Changing an antibody Fv against a pseudouridine synthase

The target was a pseudouridine synthase from Cellvibrionaceae, possibly a single domain of it: MTAVLSILSAIETELKSTQLWSEQRPSDEALASSQPFCIDTLTLPQWIQFVLLERLKHMIKLDTPLPAQCGVAPMAEEYFKPTNDGQRLIALLNELDQVLSRQTTR

The starting Fv, each chain numbered sequentially: VH: QVQLQQSGGGSVKPGGSLKLSCSASGFDITTAAMSWVRQTPEKRLEWVASMGVGGRIKYPDTVKGRFTISRDTVKNIVYLQMSSLRSEDTAMYYCVRRIFYLMYWGQGTTVTVSS VL: DVLLTQTPLSLPVSLGEQASISCRSSQSLVNSRFGKDLEWYLQKPGQSPKLLIYKASNRASGVPDRFSGSGSGTDFTLKISRVEAEDLGIYYCFQDLHFPLTFGGGTKLEIK

This is the structural model for those sequences.
């Protein structure tokens, strides 16, 4: 749990330091998109901030079993094309999956 | 909603310069990769410039050194500065926003390079 | 540079017929993490291009299920099961796996 919380904090810090952290929450309609990662209504940084981070933090608070992986890093690779910015964020998302995988094998 | 409104096209002679503008509304241009794609009179599509979310810039060799993509994050405008223009640069120029695989295209701006 | 070769260049069809458009790449478009990095775009007359298919086979939001994409490696196909008048325009395939980013030459779908 501490390792997961550390990675989530690092992801939040990276989003803020790269100016990808939003001050305004998306609408409930945008968050309820039926498309994977809400690709029709959200940017990937918004999805990470308002869906991924919130969901994982909530699950940790409730002591609910975490998923074995979130699989967000490949989507981030696509999102940052063609210039391949965002490599540090992608690395953190991969590390999140590594930590989650170790916890579920226990 | 999301709109990309383009301006700044026109006719120039070879060797001339033009600056295209792409005014974005409904999103912050720093949160998406912004690109310029041109369509030739023969209806071929060619990528000519990109600025990524983190501000990194790429060009194909065909325009590198002649074209410059830039942005004004306060006015929410993306620019394409074109110099040393050639007749083969004659095209409809589209400003394009990329989110994942979803590309949003502006209305296009015509550039004609002829004597 | 990756060359995307589309065939046919022009495709006349009757309404209600099936249409099939081929895109062949000079290099593999398989992305080791996400599969197939091939997109299809439609430019209707007087409009800007719009995304139809991503990752070779996934329909974008709002795209009718009569559109389907398939293929792998270097060979990809877009099919329209029953052509409607609104499907007229120029179809382009696109890749961004290999630098520089490249489009196919286009296939004009037109009614007989």
């Amino acid at each position: 749990m501490t390792a997961v919380l550390s990675i989530l904090s690092a992801i939040e810090t990276e989003l803020k330091s790269t100016q990808l952290w939003s001050e305004q929450r998306p609408s409930d309609e945008a968050l309820a998109s039926s498309q994977p990662f809400c690709i029709d209504t959200l940017t990937l940084p918004q999805w990470i901030q308002f869906v991924l981070l919130e969901r994982l933090k909530h699950m940790i608070k409730l002591d609910t079993p975490l998923p074995a992986q979130c699989g967000v890093a490949p989507m981030a690779e696509e999102y940052f094309k063609p210039t391949n910015d965002g490599q540090r964020l992608i690395a953190l998302l991969n590390e999140l999956d590594q930590v989650l995988s170790r916890q579920t094998t226990r | 909603q999301v709109q990309l409104q383009q301006s700044g096209g026109g006719s120039v002679k070879p060797g001339g310069s033009l600056k295209l503008s792409c005014s974005a509304s409904g999103f912050d241009i720093t949160t998406a990769a912004m690109s310029w794609v041109r369509q030739t009179p023969e209806k071929r599509l060619e990528w000519v410039a990109s600025m990524g979310v983190g501000g990194r810039i790429k060009y194909p060799d065909t325009v590198k050194g002649r074209f410059t993509i830039s942005r004004d994050t306060v006015k929410n405008i993306v620019y394409l500065q074109m110099s040393s223009l050639r007749s083969e640069d004659t095209a409809m120029y589209y400003c394009v926003r990329r989110i994942f695989y979803l590309m949003y295209w502006g209305q296009g701006t015509t550039v004609t390079v002829s004597s | 540079d990756v060359l995307l070769t589309q065939t046919p260049l022009s495709l006349p069809v009757s309404l209600g017929e099936q249409a099939s458009i081929s895109c062949r790449s000079s290099q593999s478009l398989v992305n080791s993490r996400f599969g197939k990095d091939l997109e299809w775009y439609l430019q209707k007359p007087g409009q800007s291009p719009k995304l139809l298919i991503y990752k070779a086979s996934n329909r974008a939001s709002g795209v009718p299920d009569r559109f389907s994409g398939s293929g792998s490696g270097t060979d990809f196909t877009l099919k329209i099961s029953r052509v409607e008048a609104e499907d007229l325009g120029i179809y382009y395939c696109f890749q961004d796996l290999h630098f520089p980013l490249t489009f196919g030459g286009g296939t004009k779908l037109e009614i007989k």

All structures and binding effects described here were computed, not measured.

The first design changed heavy valine 53 to isoleucine and heavy glycine 54 to lysine. Val53 had rested against target Leu20, Tyr79 and Phe80, while the Gly54 backbone hydrogen-bonded to target Asp85. Predicted affinity decreased, and the pair was dropped. The complex could not be modelled reliably; either larger side chain may have crowded the loop.

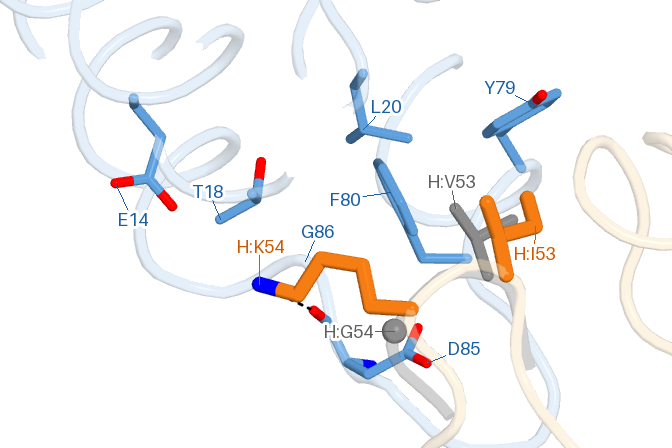
Heavy valine 53 to isoleucine and glycine 54 to lysine near target Leu20, Tyr79, Phe80 and Asp85, with old side chains gray, new ones orange and target residues blue. Only one of the repeated predictions is pictured each time, with dashes for its possible hydrogen bonds; the discussion ignores those that don't recur across predictions.

Next, heavy serine 50, which touched target Pro82, became proline. The change was predicted to be neutral and was not kept. Proline still met Pro82, but the pose shifted, and contacts gained and lost elsewhere may have balanced out.

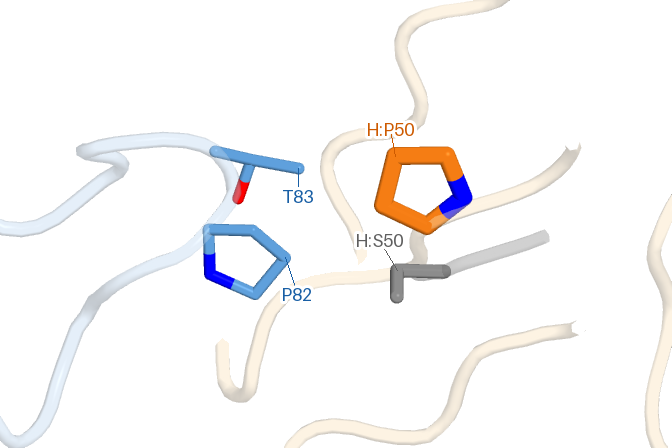
Heavy serine 50 to proline, beside target Pro82 and Thr83.

In heavy CDR-H3, phenylalanine 100 was changed to tryptophan and leucine 102 to arginine. Phe100 had sat among target Ile39, Leu44, Met75 and Tyr79, and Leu102 against Ile39. The modelled interaction got much stronger, making this the best design so far. Trp100 kept the hydrophobic contacts and added a hydrogen bond to the target's Leu42 backbone, while Arg102 bonded to the backbone of Ile39, Asp40 and Leu42. Both new side chains carry hydrogen-bond donors, which probably suited this loop's carbonyls, though their contributions could not be separated.

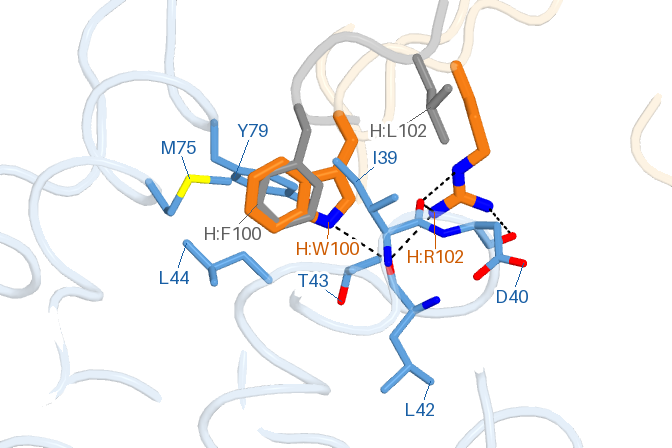
Heavy phenylalanine 100 to tryptophan and leucine 102 to arginine, with target Ile39, Asp40, Leu42, Leu44, Met75 and Tyr79.

On that background, light leucine 101, another neighbor of target Pro82, became methionine. Predicted affinity fell, so leucine stayed. Methionine also reached Pro82, but light Arg33 lost its hydrogen bond to target Asn94. The branched, less flexible leucine may have seated the chain better.

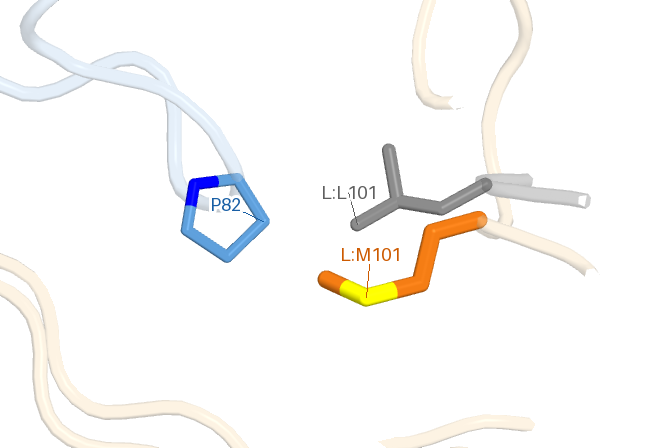
Light leucine 101 to methionine, beside target Pro82.

Heavy serine 50, next to target Pro82, was then changed to isoleucine. The modelled interaction was essentially unchanged, and serine was retained. Isoleucine touched both Pro82 and Thr83, while light Arg33 lost contacts. As with proline, a more hydrophobic residue here seemed to bring no net benefit.

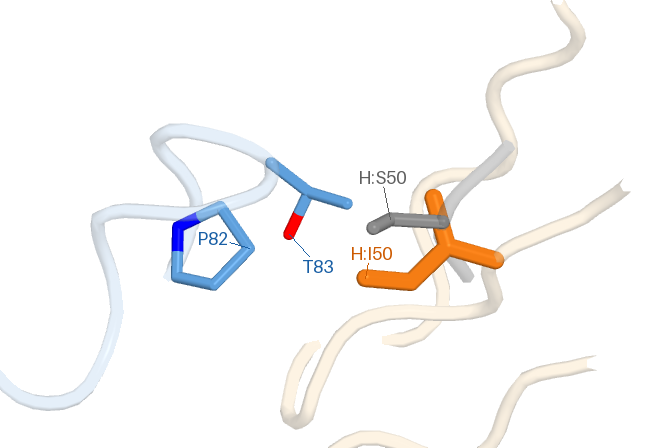
Heavy serine 50 to isoleucine, beside target Pro82 and Thr83.

Another design combined heavy tryptophan 100 to serine with light aspartate 37 to proline. Trp100 had occupied the hydrophobic patch, and Asp37 had formed a salt bridge with target Lys81 while lying near Glu78. The pair was predicted to be strongly deleterious and was discarded. No dependable pose emerged. Losing the ring, losing the charge or constraining the light loop could each have contributed.

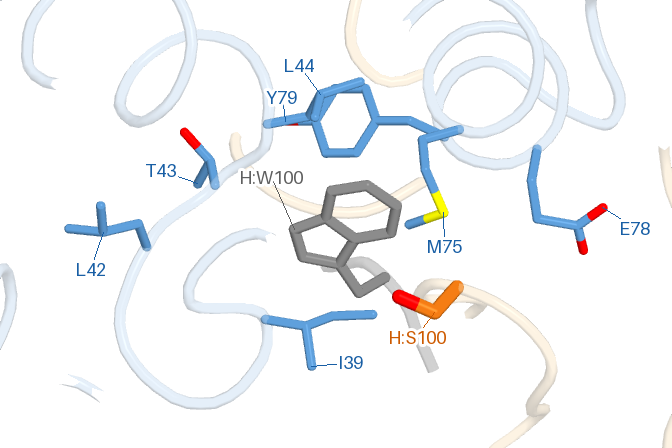
Heavy tryptophan 100 to serine, with target Ile39, Leu44, Met75 and Tyr79.

Heavy tryptophan 100 to glycine, made alone, removed the side chain that met target Ile39, Leu42, Leu44, Met75 and Tyr79. Predicted affinity decreased sharply, and tryptophan stayed. The model could not settle on a placement for the antibody, suggesting that this large ring anchored the interface.

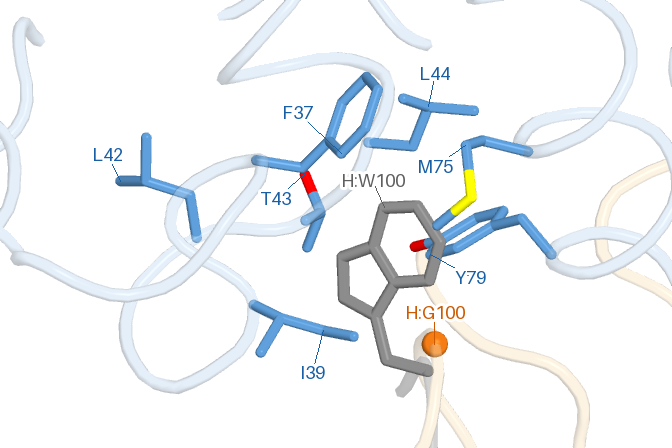
Heavy tryptophan 100 to glycine, overlaid on the earlier pose near target Ile39, Leu44, Met75 and Tyr79.

In CDR-L1, light phenylalanine 34, lying against target Met75 and Glu78, was changed to arginine. Predicted affinity increased, and this became the best design so far. Arg34 lay along target Pro74, Glu77 and Glu78 and formed salt bridges with the glutamates. A long, positive side chain probably matched this acidic helix surface better than a neutral ring.

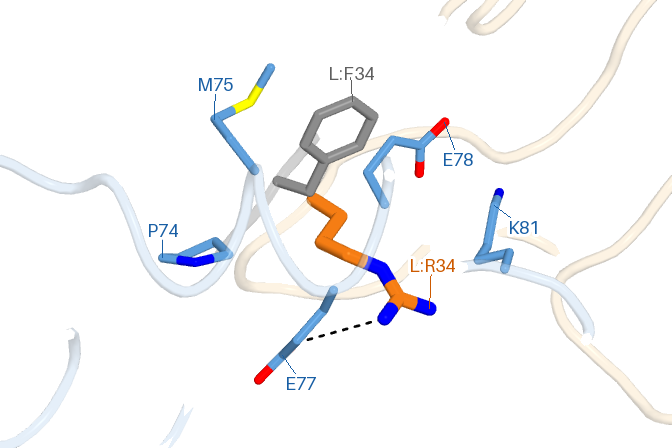
Light phenylalanine 34 to arginine, with target Pro74, Met75, Glu77 and Glu78.

Heavy glycine 52 to aspartate was then paired with heavy arginine 56 to leucine. Gly52 had only grazed target Thr83 and Asp85, whereas Arg56 ran along Thr83 to Asp85 and hydrogen-bonded there. The modelled interaction got much weaker, and neither change was kept. The pose was too uncertain to interpret, but aspartate may have crowded the loop or repelled Asp85, and leucine lacks arginine's side-chain donors.

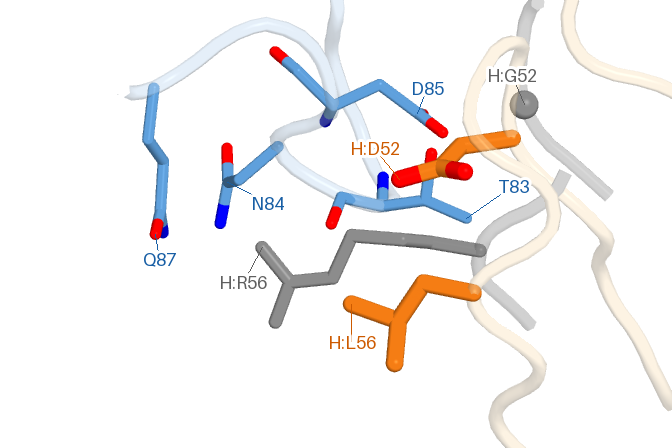
Heavy glycine 52 to aspartate and arginine 56 to leucine, overlaid on the earlier pose near target Thr83, Asn84 and Asp85.

The next design changed heavy glycine 52, at the edge of target Thr83 and Asp85, to proline, and heavy arginine 102, bonded to the backbone of target Ile39, Asp40 and Leu42, to aspartate. A large drop in predicted affinity ruled it out. Again there was no trustworthy pose. Proline may have distorted CDR-H2, while aspartate would bring negative charge toward carbonyls and Asp40.

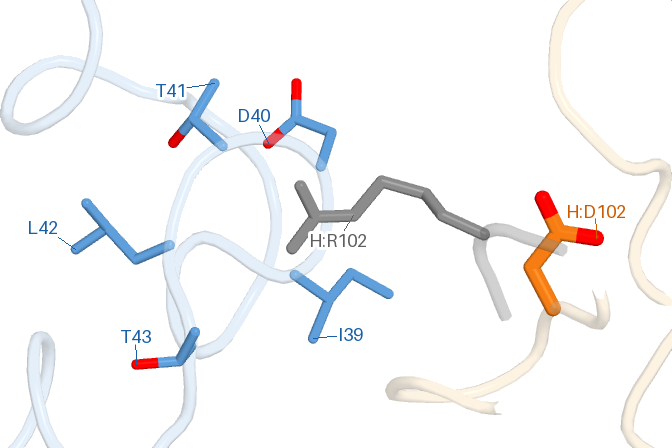
Heavy arginine 102 to aspartate, overlaid on the earlier pose near target Ile39, Asp40, Thr41 and Leu42.

Heavy methionine 103, which had no consistent contact with the target, became leucine. This was predicted to be beneficial and gave a new best design so far. Leucine made no lasting contact either, so the contacts did not explain the gain. It may have helped support CDR-H3.

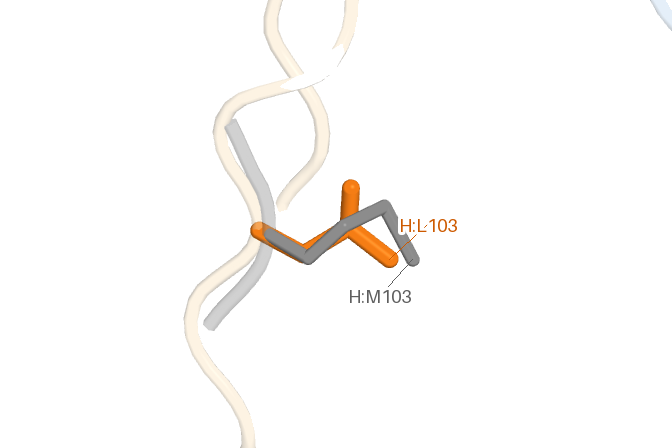
Heavy methionine 103 to leucine, with no target residue close enough to draw.

Heavy glycine 52, just brushing target Thr83 and Asp85, was next changed to alanine alone. Predicted affinity decreased greatly, so glycine remained. Alanine pressed against Thr83, and heavy Arg56 lost its hold on target Asn84. Together with the aspartate and proline designs, this suggested that the loop needed glycine's small size or backbone freedom.

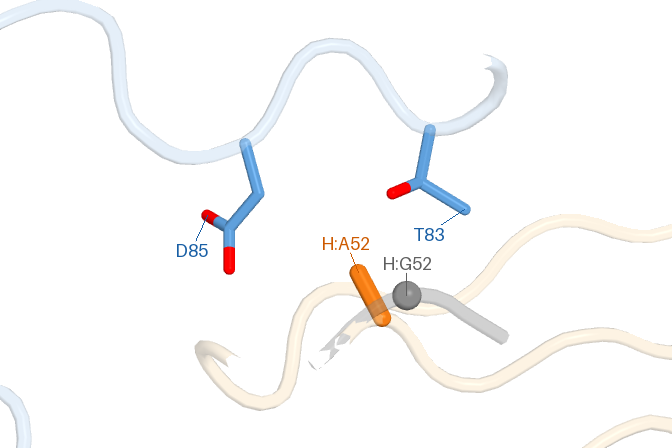
Heavy glycine 52 to alanine, beside target Thr83 and Asp85.

Heavy isoleucine 99, in contact with target Thr43, was changed to aspartate. The modelled interaction weakened markedly, and the change was set aside. Asp99 found no stable partner, heavy Arg102 lost contact with target Thr41, and heavy Arg56 with Asn84. An unpaired charge beside the hydrophobic anchor was probably costly.

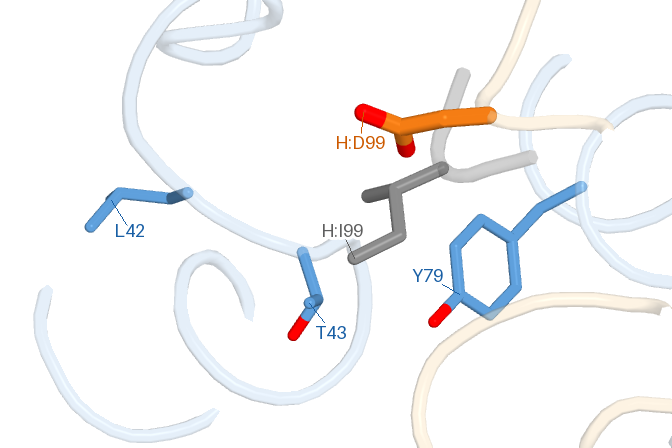
Heavy isoleucine 99 to aspartate, with target Leu42, Thr43 and Tyr79.

Heavy tryptophan 100 to methionine was combined with heavy arginine 102 back to leucine. Trp100 had covered the hydrophobic patch, and both old residues had hydrogen-bonded to the target loop spanning Ile39 to Leu42. The pair was predicted to be highly deleterious and was not carried forward. Met100 still reached the patch, but Leu102 made no regular contact, and the hydrogen bonds from both positions disappeared. Hydrophobic contact alone was apparently no substitute.

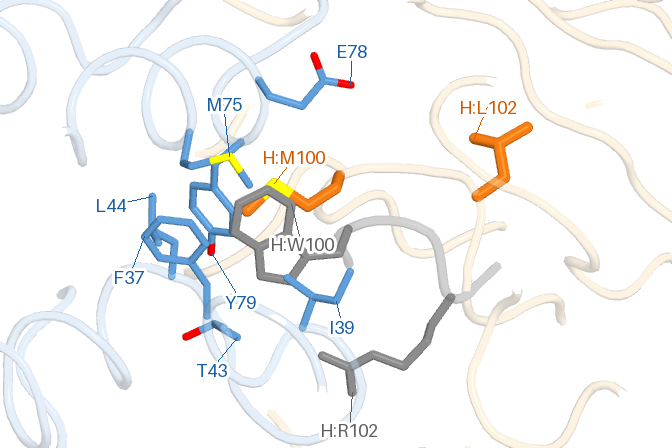
Heavy tryptophan 100 to methionine and arginine 102 to leucine, with target Ile39, Leu44, Met75 and Tyr79.

Heavy glycine 55 to arginine was paired with light arginine 34 to lysine. The Gly55 backbone had bonded to target Asp85, and Arg34 had bridged to Glu77 and Glu78. Predicted affinity decreased, and both changes were dropped. Arg55 kept the backbone bond and added one to target Gln19, but Lys34 touched Glu77 without forming either salt bridge. Lysine's shorter reach and smaller charged group could explain the loss, although neither change was tested alone.

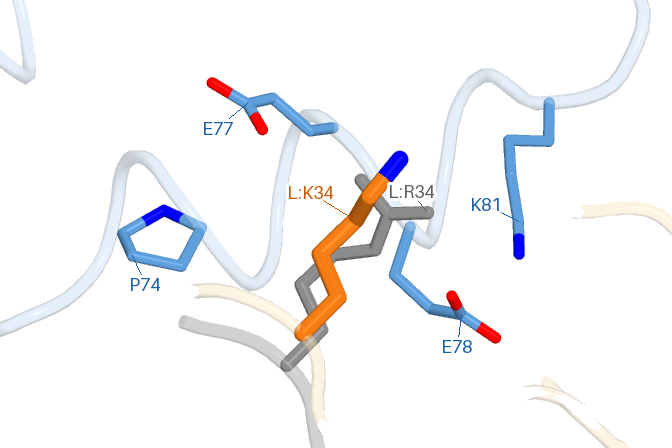
Light arginine 34 to lysine, with target Pro74, Glu77, Glu78 and Lys81.

The best design overall carried heavy Trp100, Arg102 and Leu103 with light Arg34. Its interface was modelled confidently, and its predicted affinity was far higher than at the start.

The final sequence was: VH: QVQLQQSGGGSVKPGGSLKLSCSASGFDITTAAMSWVRQTPEKRLEWVASMGVGGRIKYPDTVKGRFTISRDTVKNIVYLQMSSLRSEDTAMYYCVRRIWYRLYWGQGTTVTVSS VL: DVLLTQTPLSLPVSLGEQASISCRSSQSLVNSRRGKDLEWYLQKPGQSPKLLIYKASNRASGVPDRFSGSGSGTDFTLKISRVEAEDLGIYYCFQDLHFPLTFGGGTKLEIK

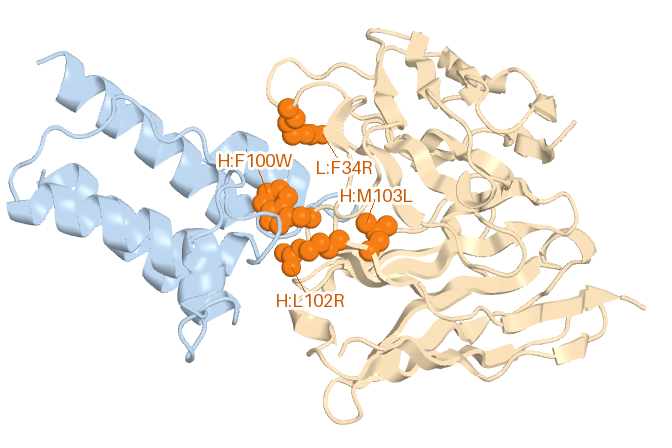
The final complex, with the target pale blue, the binder pale orange and side chains differing from the start as orange spheres.

Against this target, the predictions favored a large aromatic anchor at heavy 100, set among target Ile39, Leu44, Met75 and Tyr79, with tryptophan there and arginine at heavy 102 together hydrogen-bonding to the Ile39 to Leu42 backbone. They favored arginine at light 34 facing target Glu77 and Glu78, isoleucine at heavy 99, and leucine at heavy 103 and light 101. Along target Pro82 to Asp85, they favored glycine at heavy 52, while heavy 50 tolerated substitution. Heavy Arg56 on that loop and light Asp37 and Asp96 at target Lys81 stayed in the interface, though none was tested alone. The predictions argued against shrinking the anchor, removing its neighboring donors, placing acidic residues at heavy 99 or 102, and adding a side chain at heavy 52.